User: The target is an ArsR/SmtB family transcription factor from Vibrio: MNLKIKPELDYVFMALNDETRRAIVHQLAKGECAVKDFDLPNPLSKSAVTKHLKILERAGLLRRNIVGREHICSLNREPIVAINQWLSIFEPSWDDSEEALTAYMDMQLQEN

The starting antibody Fv is: VH: QVQLQQSGAEVKKPGSSVKVSCKASGGFSSLAILSWVRQAPGQGLEWMGGIFTYFEHANYAQKFQGRVTITADESTSTAYMELSSLRSEDTAVYYCAQNLQSDGALAYWGKGTLVTVSS VL: SYVLTQPPSASGTPGQRVAISCSGSNSRLRYSLIHWYQQLPGAAPKLLIYSNNKRPSGVPDRFSGSNSGTSASLAISRLQSEDEADYYCAASSRGRSRTVFGGGTKVTVL

In silico complex, binder last:
Amino acid sequence: MNLKIKPELDYVFMALNDETRRAIVHQLAKGECAVKDFDLPNPLSKSAVTKHLKILERAGLLRRNIVGREHICSLNREPIVAINQWLSIFEPSWDDSEEALTAYMDMQLQEN
Amino acid sequence: QVQLQQSGAEVKKPGSSVKVSCKASGGFSSLAILSWVRQAPGQGLEWMGGIFTYFEHANYAQKFQGRVTITADESTSTAYMELSSLRSEDTAVYYCAQNLQSDGALAYWGKGTLVTVSS
Amino acid sequence: SYVLTQPPSASGTPGQRVAISCSGSNSRLRYSLIHWYQQLPGAAPKLLIYSNNKRPSGVPDRFSGSNSGTSASLAISRLQSEDEADYYCAASSRGRSRTVFGGGTKVTVL
Repeated sequence: MNLKIKPELDYVFMALNDETRRAIVHQLAKGECAVKDFDLPNPLSKSAVTKHLKILERAGLLRRNIVGREHICSLNREPIVAINQWLSIFEPSWDDSEEALTAYMDMQLQEN
Repeated sequence: QVQLQQSGAEVKKPGSSVKVSCKASGGFSSLAILSWVRQAPGQGLEWMGGIFTYFEHANYAQKFQGRVTITADESTSTAYMELSSLRSEDTAVYYCAQNLQSDGALAYWGKGTLVTVSS
Repeated sequence: SYVLTQPPSASGTPGQRVAISCSGSNSRLRYSLIHWYQQLPGAAPKLLIYSNNKRPSGVPDRFSGSNSGTSASLAISRLQSEDEADYYCAASSRGRSRTVFGGGTKVTVL
């Protein structure tokens, strides 16, 4: 099986290979966020935050919209969809994968 | 808006193969999934398989594994479904459809291609 | 393996509400996205409801869908003669190409 490898996917993986950038993406999954309002795991200078945001933006994970003087960041989910499609290629057959997921989710409900 | 143009009706003999085309006017949507669904006369809809066009990777329903091949050509924005070892029960309308990216809904449908298998 | 079951038929008079059930052969329905398709006589299927309860642009608000986890349902309120068609539920998972169709329900407007 020969997968067609796309260069933009390399940018996505490189962008996600960082704890701070994963935290930013996680926070954006919950909703839009102004640059000044990110709740990050470690204190960072404004310039360090800006560098991280540019890396995410180049990877297509982050969009920026300027409203007045505010830079409002949002998550672009298209690169996430690409990763999900890529990962699904390596799963077993449909029935095996869906049965395993169903069993796992049912175990979660039992623990309530 | 996506419009899917399918190739014309075909009459085939048992044991032969058929290849149906599906062209996406204006190109494939980003990360498009193209699915093939058939409907025998008086019967329901049956998913045959689909292809991640970005990765050029196809998945097939177990019933058709080994008999069906689904391909796509991004340069011409055309997907193909080839069904081999045809039998009379393969007589059906064959639809192509484009999935929404993340939820698997078949948002856009071709008009269908009637394939008749008779001796 | 995984089968979606629909009643083979349903009927109503104009103005009434008709509901069509869609149940799975196992608990997979709880974790599935359910879509509904309308097929008018002689036509290709058309997406009517997606992701359990969302309507594409152009679908009237008298069509609604739900997924309780044990059963999914399509409701047609204010039934009209033009709603006479076959209706199919389908199940999929996020980011996957695979789809399972129900057997279909013929809706008759009396």

How does it sit?

Reply: Numbering runs sequentially along each chain, and residues without a chain label are the target's. The heavy chain covers the helical stretch from Glu78 to Ile89 and reaches Lys4 through Leu9. The light chain runs from Asn84 across the Trp94 loop to the helix bearing Met105. All structures and binding effects here are computed estimates, with no experimental test behind them.

User: The first round swaps light-chain glycine 95 to tyrosine. What happens?

Reply: The glycine only grazes Asn84, Gln85 and Ser88. Predicted affinity increases, and this becomes the parent, the design that new swaps build on. The tyrosine rests against Val81 and Asn84, probably covering helix surface that glycine leaves bare.

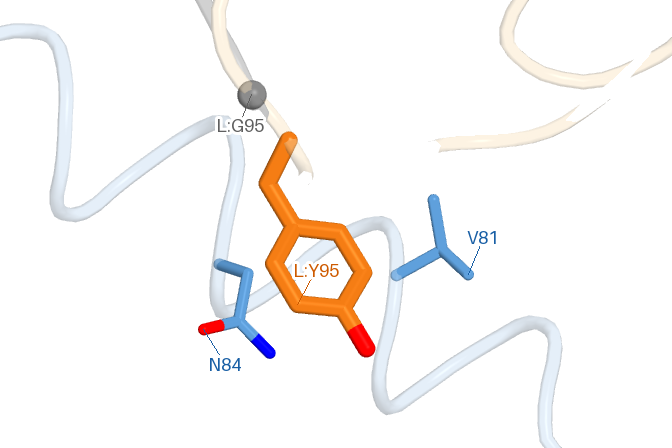
Light-chain glycine 95 to tyrosine near Val81 and Asn84, with the old side chain gray, the new orange and target residues blue. Only one of the repeated predictions is pictured each time, with dashes for its possible hydrogen bonds; the text follows the consensus of the predictions, so the two can differ.

User: What about heavy-chain leucine 31 to glutamate and tyrosine 54 to leucine, with light-chain arginine 96 to lysine?

Reply: The leucine lies against Glu78, Val81 and Ala82, its backbone hydrogen-bonding to Gln85. The tyrosine contacts Lys6, and the arginine touches Ser88 and pairs with Glu91. The combination is predicted to be severely damaging, so the parent stays. No reliable pose emerges. An acid on a partly nonpolar patch beside Glu78 is a plausible problem, but no swap is isolated.

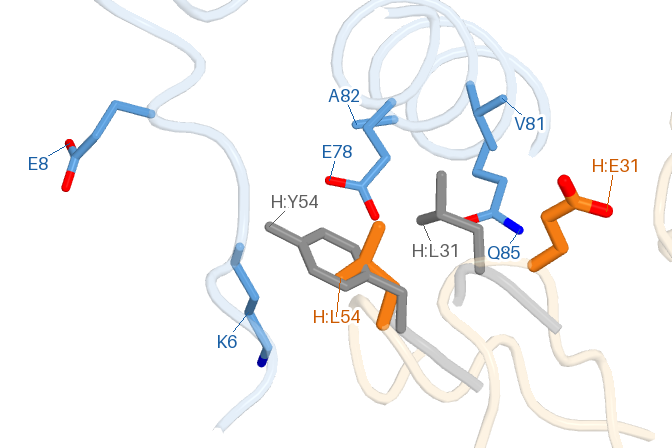
Heavy-chain leucine 31 to glutamate and tyrosine 54 to leucine, with Lys6, Glu78, Val81 and Ala82.

User: And heavy-chain leucine 31 to phenylalanine and phenylalanine 52 to tyrosine, plus light-chain asparagine 26 to alanine?

Reply: The leucine occupies that same patch, the phenylalanine meets Gln85 and Ile89, and the asparagine hydrogen-bonds to Thr102. This variant underperforms in silico and is dropped. The new phenylalanine misses Val81 and the alanine loses Thr102. Those losses may outweigh the tyrosine's added hydrogen bond to Ser88.

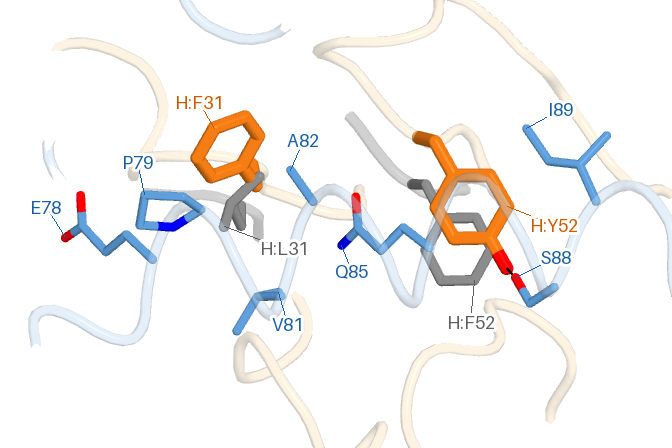
Heavy-chain leucine 31 to phenylalanine and phenylalanine 52 to tyrosine, with Val81, Gln85, Ser88 and Ile89.

User: How does heavy-chain phenylalanine 55 to isoleucine fare?

Reply: The ring nestles among Leu9, Ala82, Gln85, Trp86 and Ile89. Predicted binding is sharply reduced, and the parent stands. Isoleucine reaches only Ile89, and the pose shifts. A shorter, branched side chain apparently cannot fill this pocket, despite being hydrophobic.

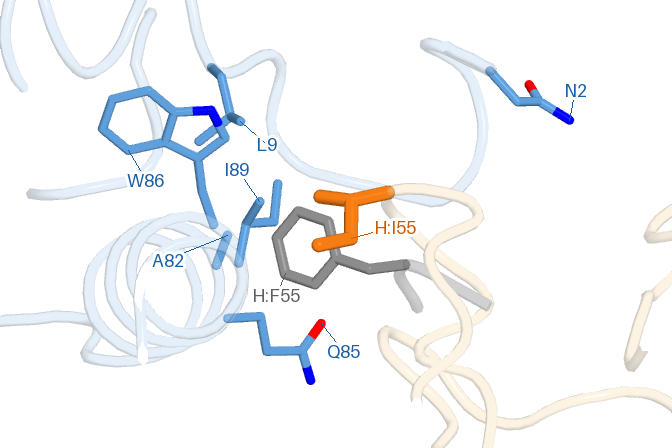
Heavy-chain phenylalanine 55 to isoleucine, with Leu9, Ala82, Trp86 and Ile89.

User: Next come heavy-chain serine 30 to aspartate and tyrosine 54 to glutamate, with light-chain serine 93 to proline. What follows?

Reply: The heavy-chain serine hydrogen-bonds to Glu78, the tyrosine leans on Lys6, and the light-chain serine brushes Trp94. Predicted affinity decreases steeply, so none is kept. The complex has no dependable pose. The new acids might be repelled by Glu78 and Glu8, or proline might distort its loop.

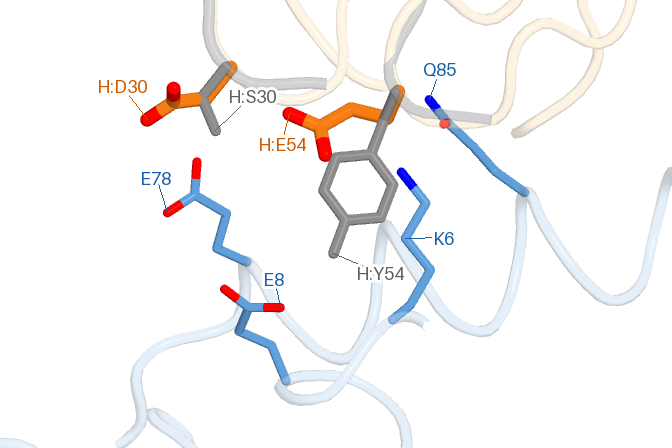
Heavy-chain serine 30 to aspartate and tyrosine 54 to glutamate, overlaid on the parent's pose near Lys6, Glu8 and Glu78.

User: What about heavy-chain phenylalanine 55 to tyrosine?

Reply: The phenylalanine fills the pocket between Leu9 and Trp86. The swap is predicted to be tolerated, with no gain to displace the parent. Tyrosine keeps most of the packing and hydrogen-bonds to the Ala82 backbone, suggesting that the aromatic ring is what counts.

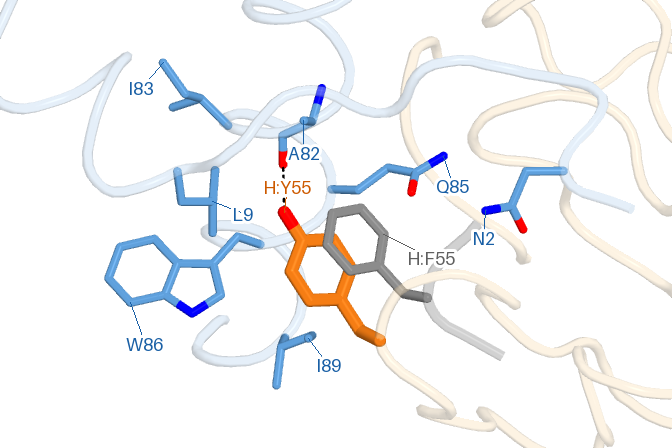
Heavy-chain phenylalanine 55 to tyrosine, with Leu9, Ala82, Trp86 and Ile89.

User: Suppose the light chain takes serine 32 to leucine, serine 93 to arginine and arginine 94 to proline?

Reply: Of these, light-chain Ser93 skims Trp94, and the others make no lasting contact. The set is predicted to be advantageous and becomes the parent. Leucine meets Trp94 and Leu101, arginine lies along Trp94, Tyr104 and Met105, and proline stays off the target. The pose shifts, and the light chain's first residues form backbone hydrogen bonds with Asp95 and Asp96. Covering more nonpolar surface probably helps, though the credit belongs to the group.

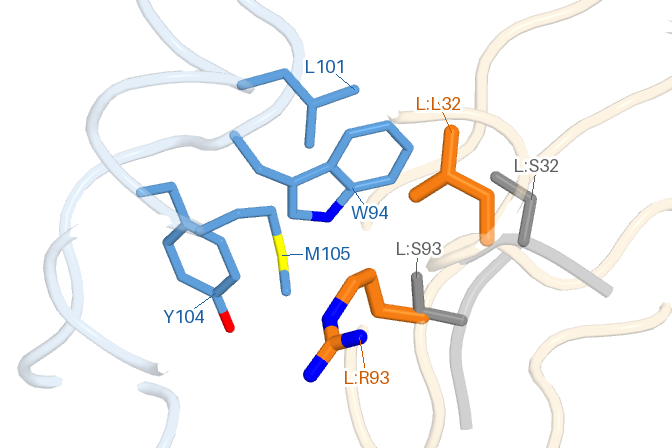
Light-chain serine 93 to arginine and serine 32 to leucine, with Trp94, Leu101, Tyr104 and Met105.

User: And light-chain arginine 93 to asparagine?

Reply: The arginine spans Trp94, Tyr104 and Met105. With asparagine, predicted binding is reduced, so arginine stays. Only the Tyr104 contact survives, which suggests that the long side chain is needed to reach across this surface.

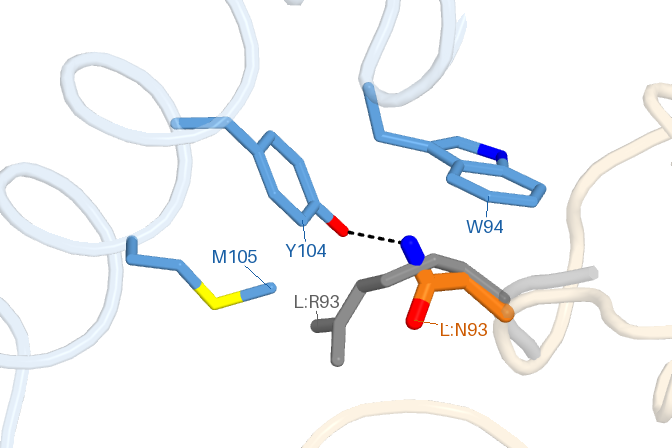
Light-chain arginine 93 to asparagine, with Trp94, Tyr104 and Met105.

User: What of heavy-chain phenylalanine 52 to isoleucine and glutamate 56 to aspartate, with light-chain isoleucine 34 to valine?

Reply: The phenylalanine touches Gln85 and Ile89, the glutamate forms a salt bridge with Lys4, and the light-chain isoleucine has no stable contact. Predicted binding is essentially unchanged, and the parent remains. The swapped residues let go of Ile89 and Lys4, while heavy-chain Gln101 gains Val81 and Gln85. Either the lost contacts matter little or the new ones compensate.

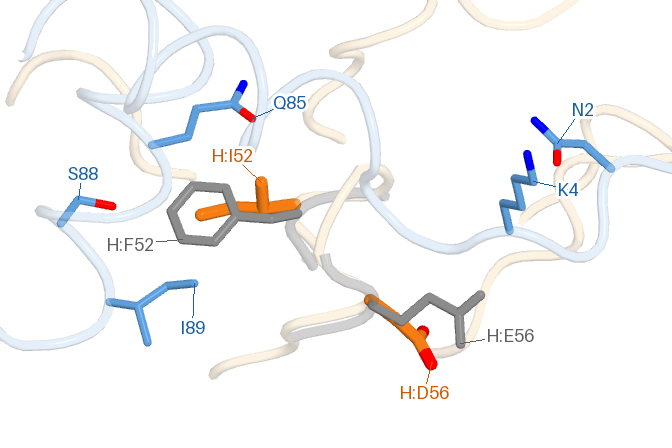
Heavy-chain phenylalanine 52 to isoleucine and glutamate 56 to aspartate, with Lys4, Gln85 and Ile89.

User: How about light-chain arginine 96 to threonine?

Reply: The arginine touches Ser88, pairs with Glu91 and hydrogen-bonds to Tyr104. Threonine is predicted to be tolerated, though it is not adopted. It makes only glancing contacts, so the salt bridge seems dispensable, perhaps because water competes for those charges.

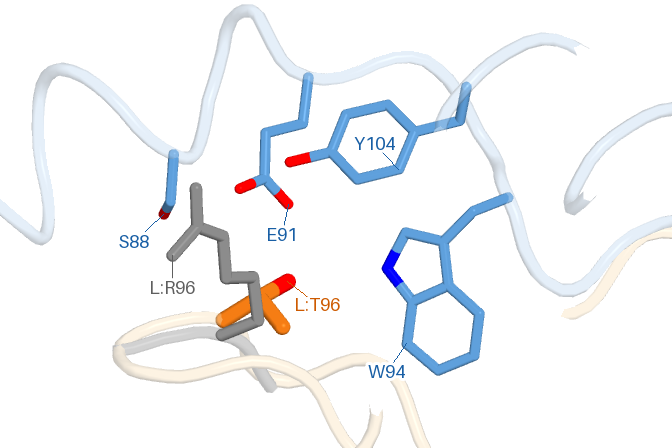
Light-chain arginine 96 to threonine, with Ser88, Glu91, Trp94 and Tyr104.

User: What does heavy-chain serine 30 to arginine do?

Reply: The serine hydrogen-bonds to Glu78. Predicted affinity holds about level, leaving the parent in place. Arginine forms a salt bridge with Glu78, but immobilizing such a flexible side chain may cost as much as the pairing returns.

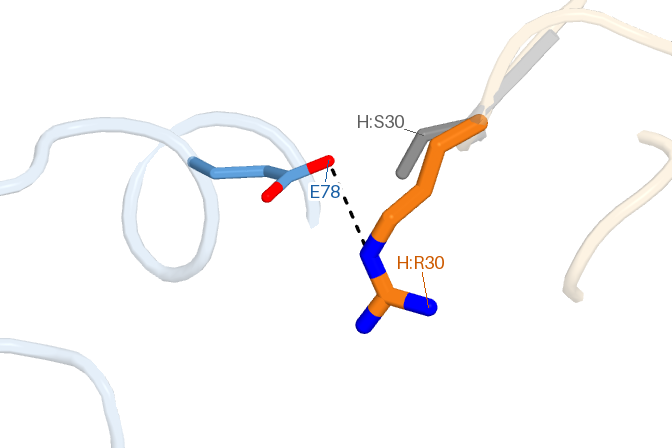
Heavy-chain serine 30 to arginine beside Glu78.

User: And heavy-chain aspartate 103 to serine?

Reply: The aspartate has no persistent target contact. Predicted binding is about unchanged, and the swap is set aside. Serine makes none either, as expected of a position off the interface, although some contacts elsewhere rearrange.

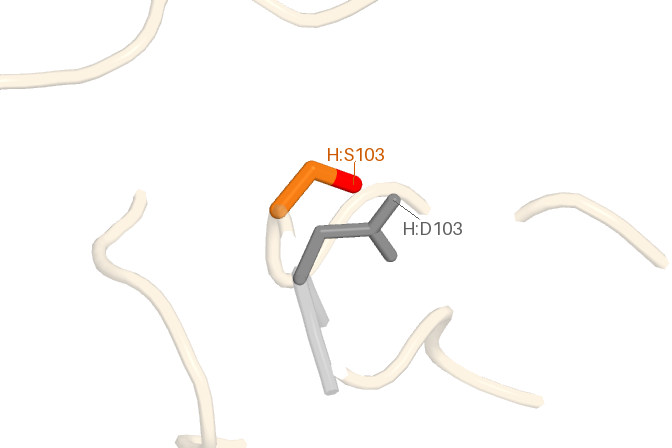
Heavy-chain aspartate 103 to serine, with no target residue close enough to draw.

User: What happens with heavy-chain phenylalanine 55 to alanine?

Reply: The ring still sits among Leu9, Ala82, Gln85, Trp86 and Ile89. Alanine underperforms badly in silico and is discarded. No convincing pose is found, presumably because a methyl group leaves the pocket empty. Alongside the isoleucine and tyrosine results, this points to an aromatic anchor.

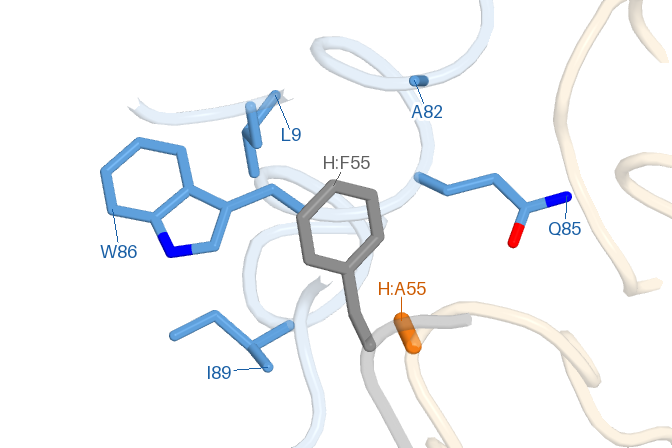
Heavy-chain phenylalanine 55 to alanine, with Leu9, Ala82, Trp86 and Ile89.

User: How about heavy-chain serine 30 to tyrosine, with light-chain leucine 32 to isoleucine and tyrosine 95 to histidine?

Reply: The serine bonds to Glu78, the leucine covers Trp94 and Leu101, and the tyrosine lies on Val81 and Asn84. Predicted affinity decreases, so the parent is retained. The new tyrosine touches Glu78 without the hydrogen bond, and isoleucine only skims Trp94. Histidine keeps its position's packing and adds a hydrogen bond to Asn84. Thinner coverage of Trp94 and Leu101 may contribute, but the effects cannot be separated.

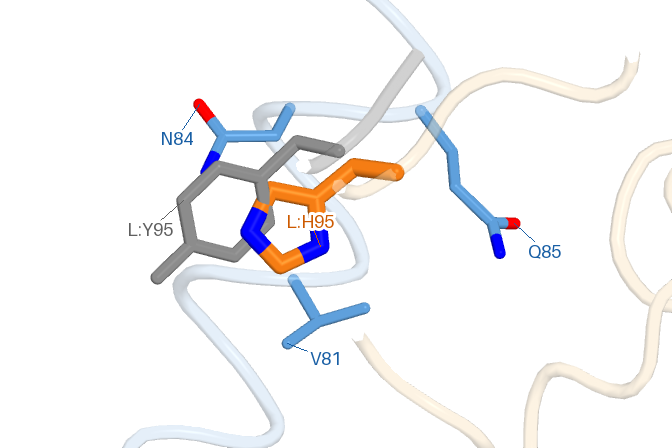
Light-chain tyrosine 95 to histidine, with Val81, Asn84 and Gln85.

User: Which design comes out best overall?

Reply: The parent from round seven, carrying light-chain serine 32 to leucine, serine 93 to arginine, arginine 94 to proline and glycine 95 to tyrosine. It far outperforms the start in silico, with moderate confidence in its modeled interface.

Its sequence is: VH: QVQLQQSGAEVKKPGSSVKVSCKASGGFSSLAILSWVRQAPGQGLEWMGGIFTYFEHANYAQKFQGRVTITADESTSTAYMELSSLRSEDTAVYYCAQNLQSDGALAYWGKGTLVTVSS VL: SYVLTQPPSASGTPGQRVAISCSGSNSRLRYLLIHWYQQLPGAAPKLLIYSNNKRPSGVPDRFSGSNSGTSASLAISRLQSEDEADYYCAASRPYRSRTVFGGGTKVTVL

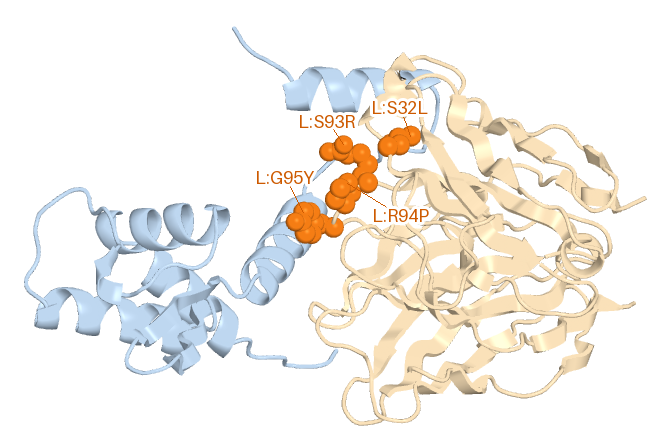
The final complex, with the target pale blue, the binder pale orange and side chains that differ from the start as orange spheres.

User: What does this target want from a binder?

Reply: The predictions favor an aromatic ring, phenylalanine or tyrosine, at heavy-chain 55, in the pocket lined by Leu9, Trp86 and Ile89. They also favor tyrosine at light-chain 95 against Val81 and Asn84, and a long side chain such as arginine at light-chain 93 across Trp94, Tyr104 and Met105. Leucines at heavy-chain 31 and light-chain 32 appear to suit their nonpolar patches, though neither is tested alone. Salt bridges to Lys4, Glu78 and Glu91 look optional.

The predictions argue against small or branched residues at heavy-chain 55, against shortening light-chain 93 and, more tentatively, against placing acids beside Glu78.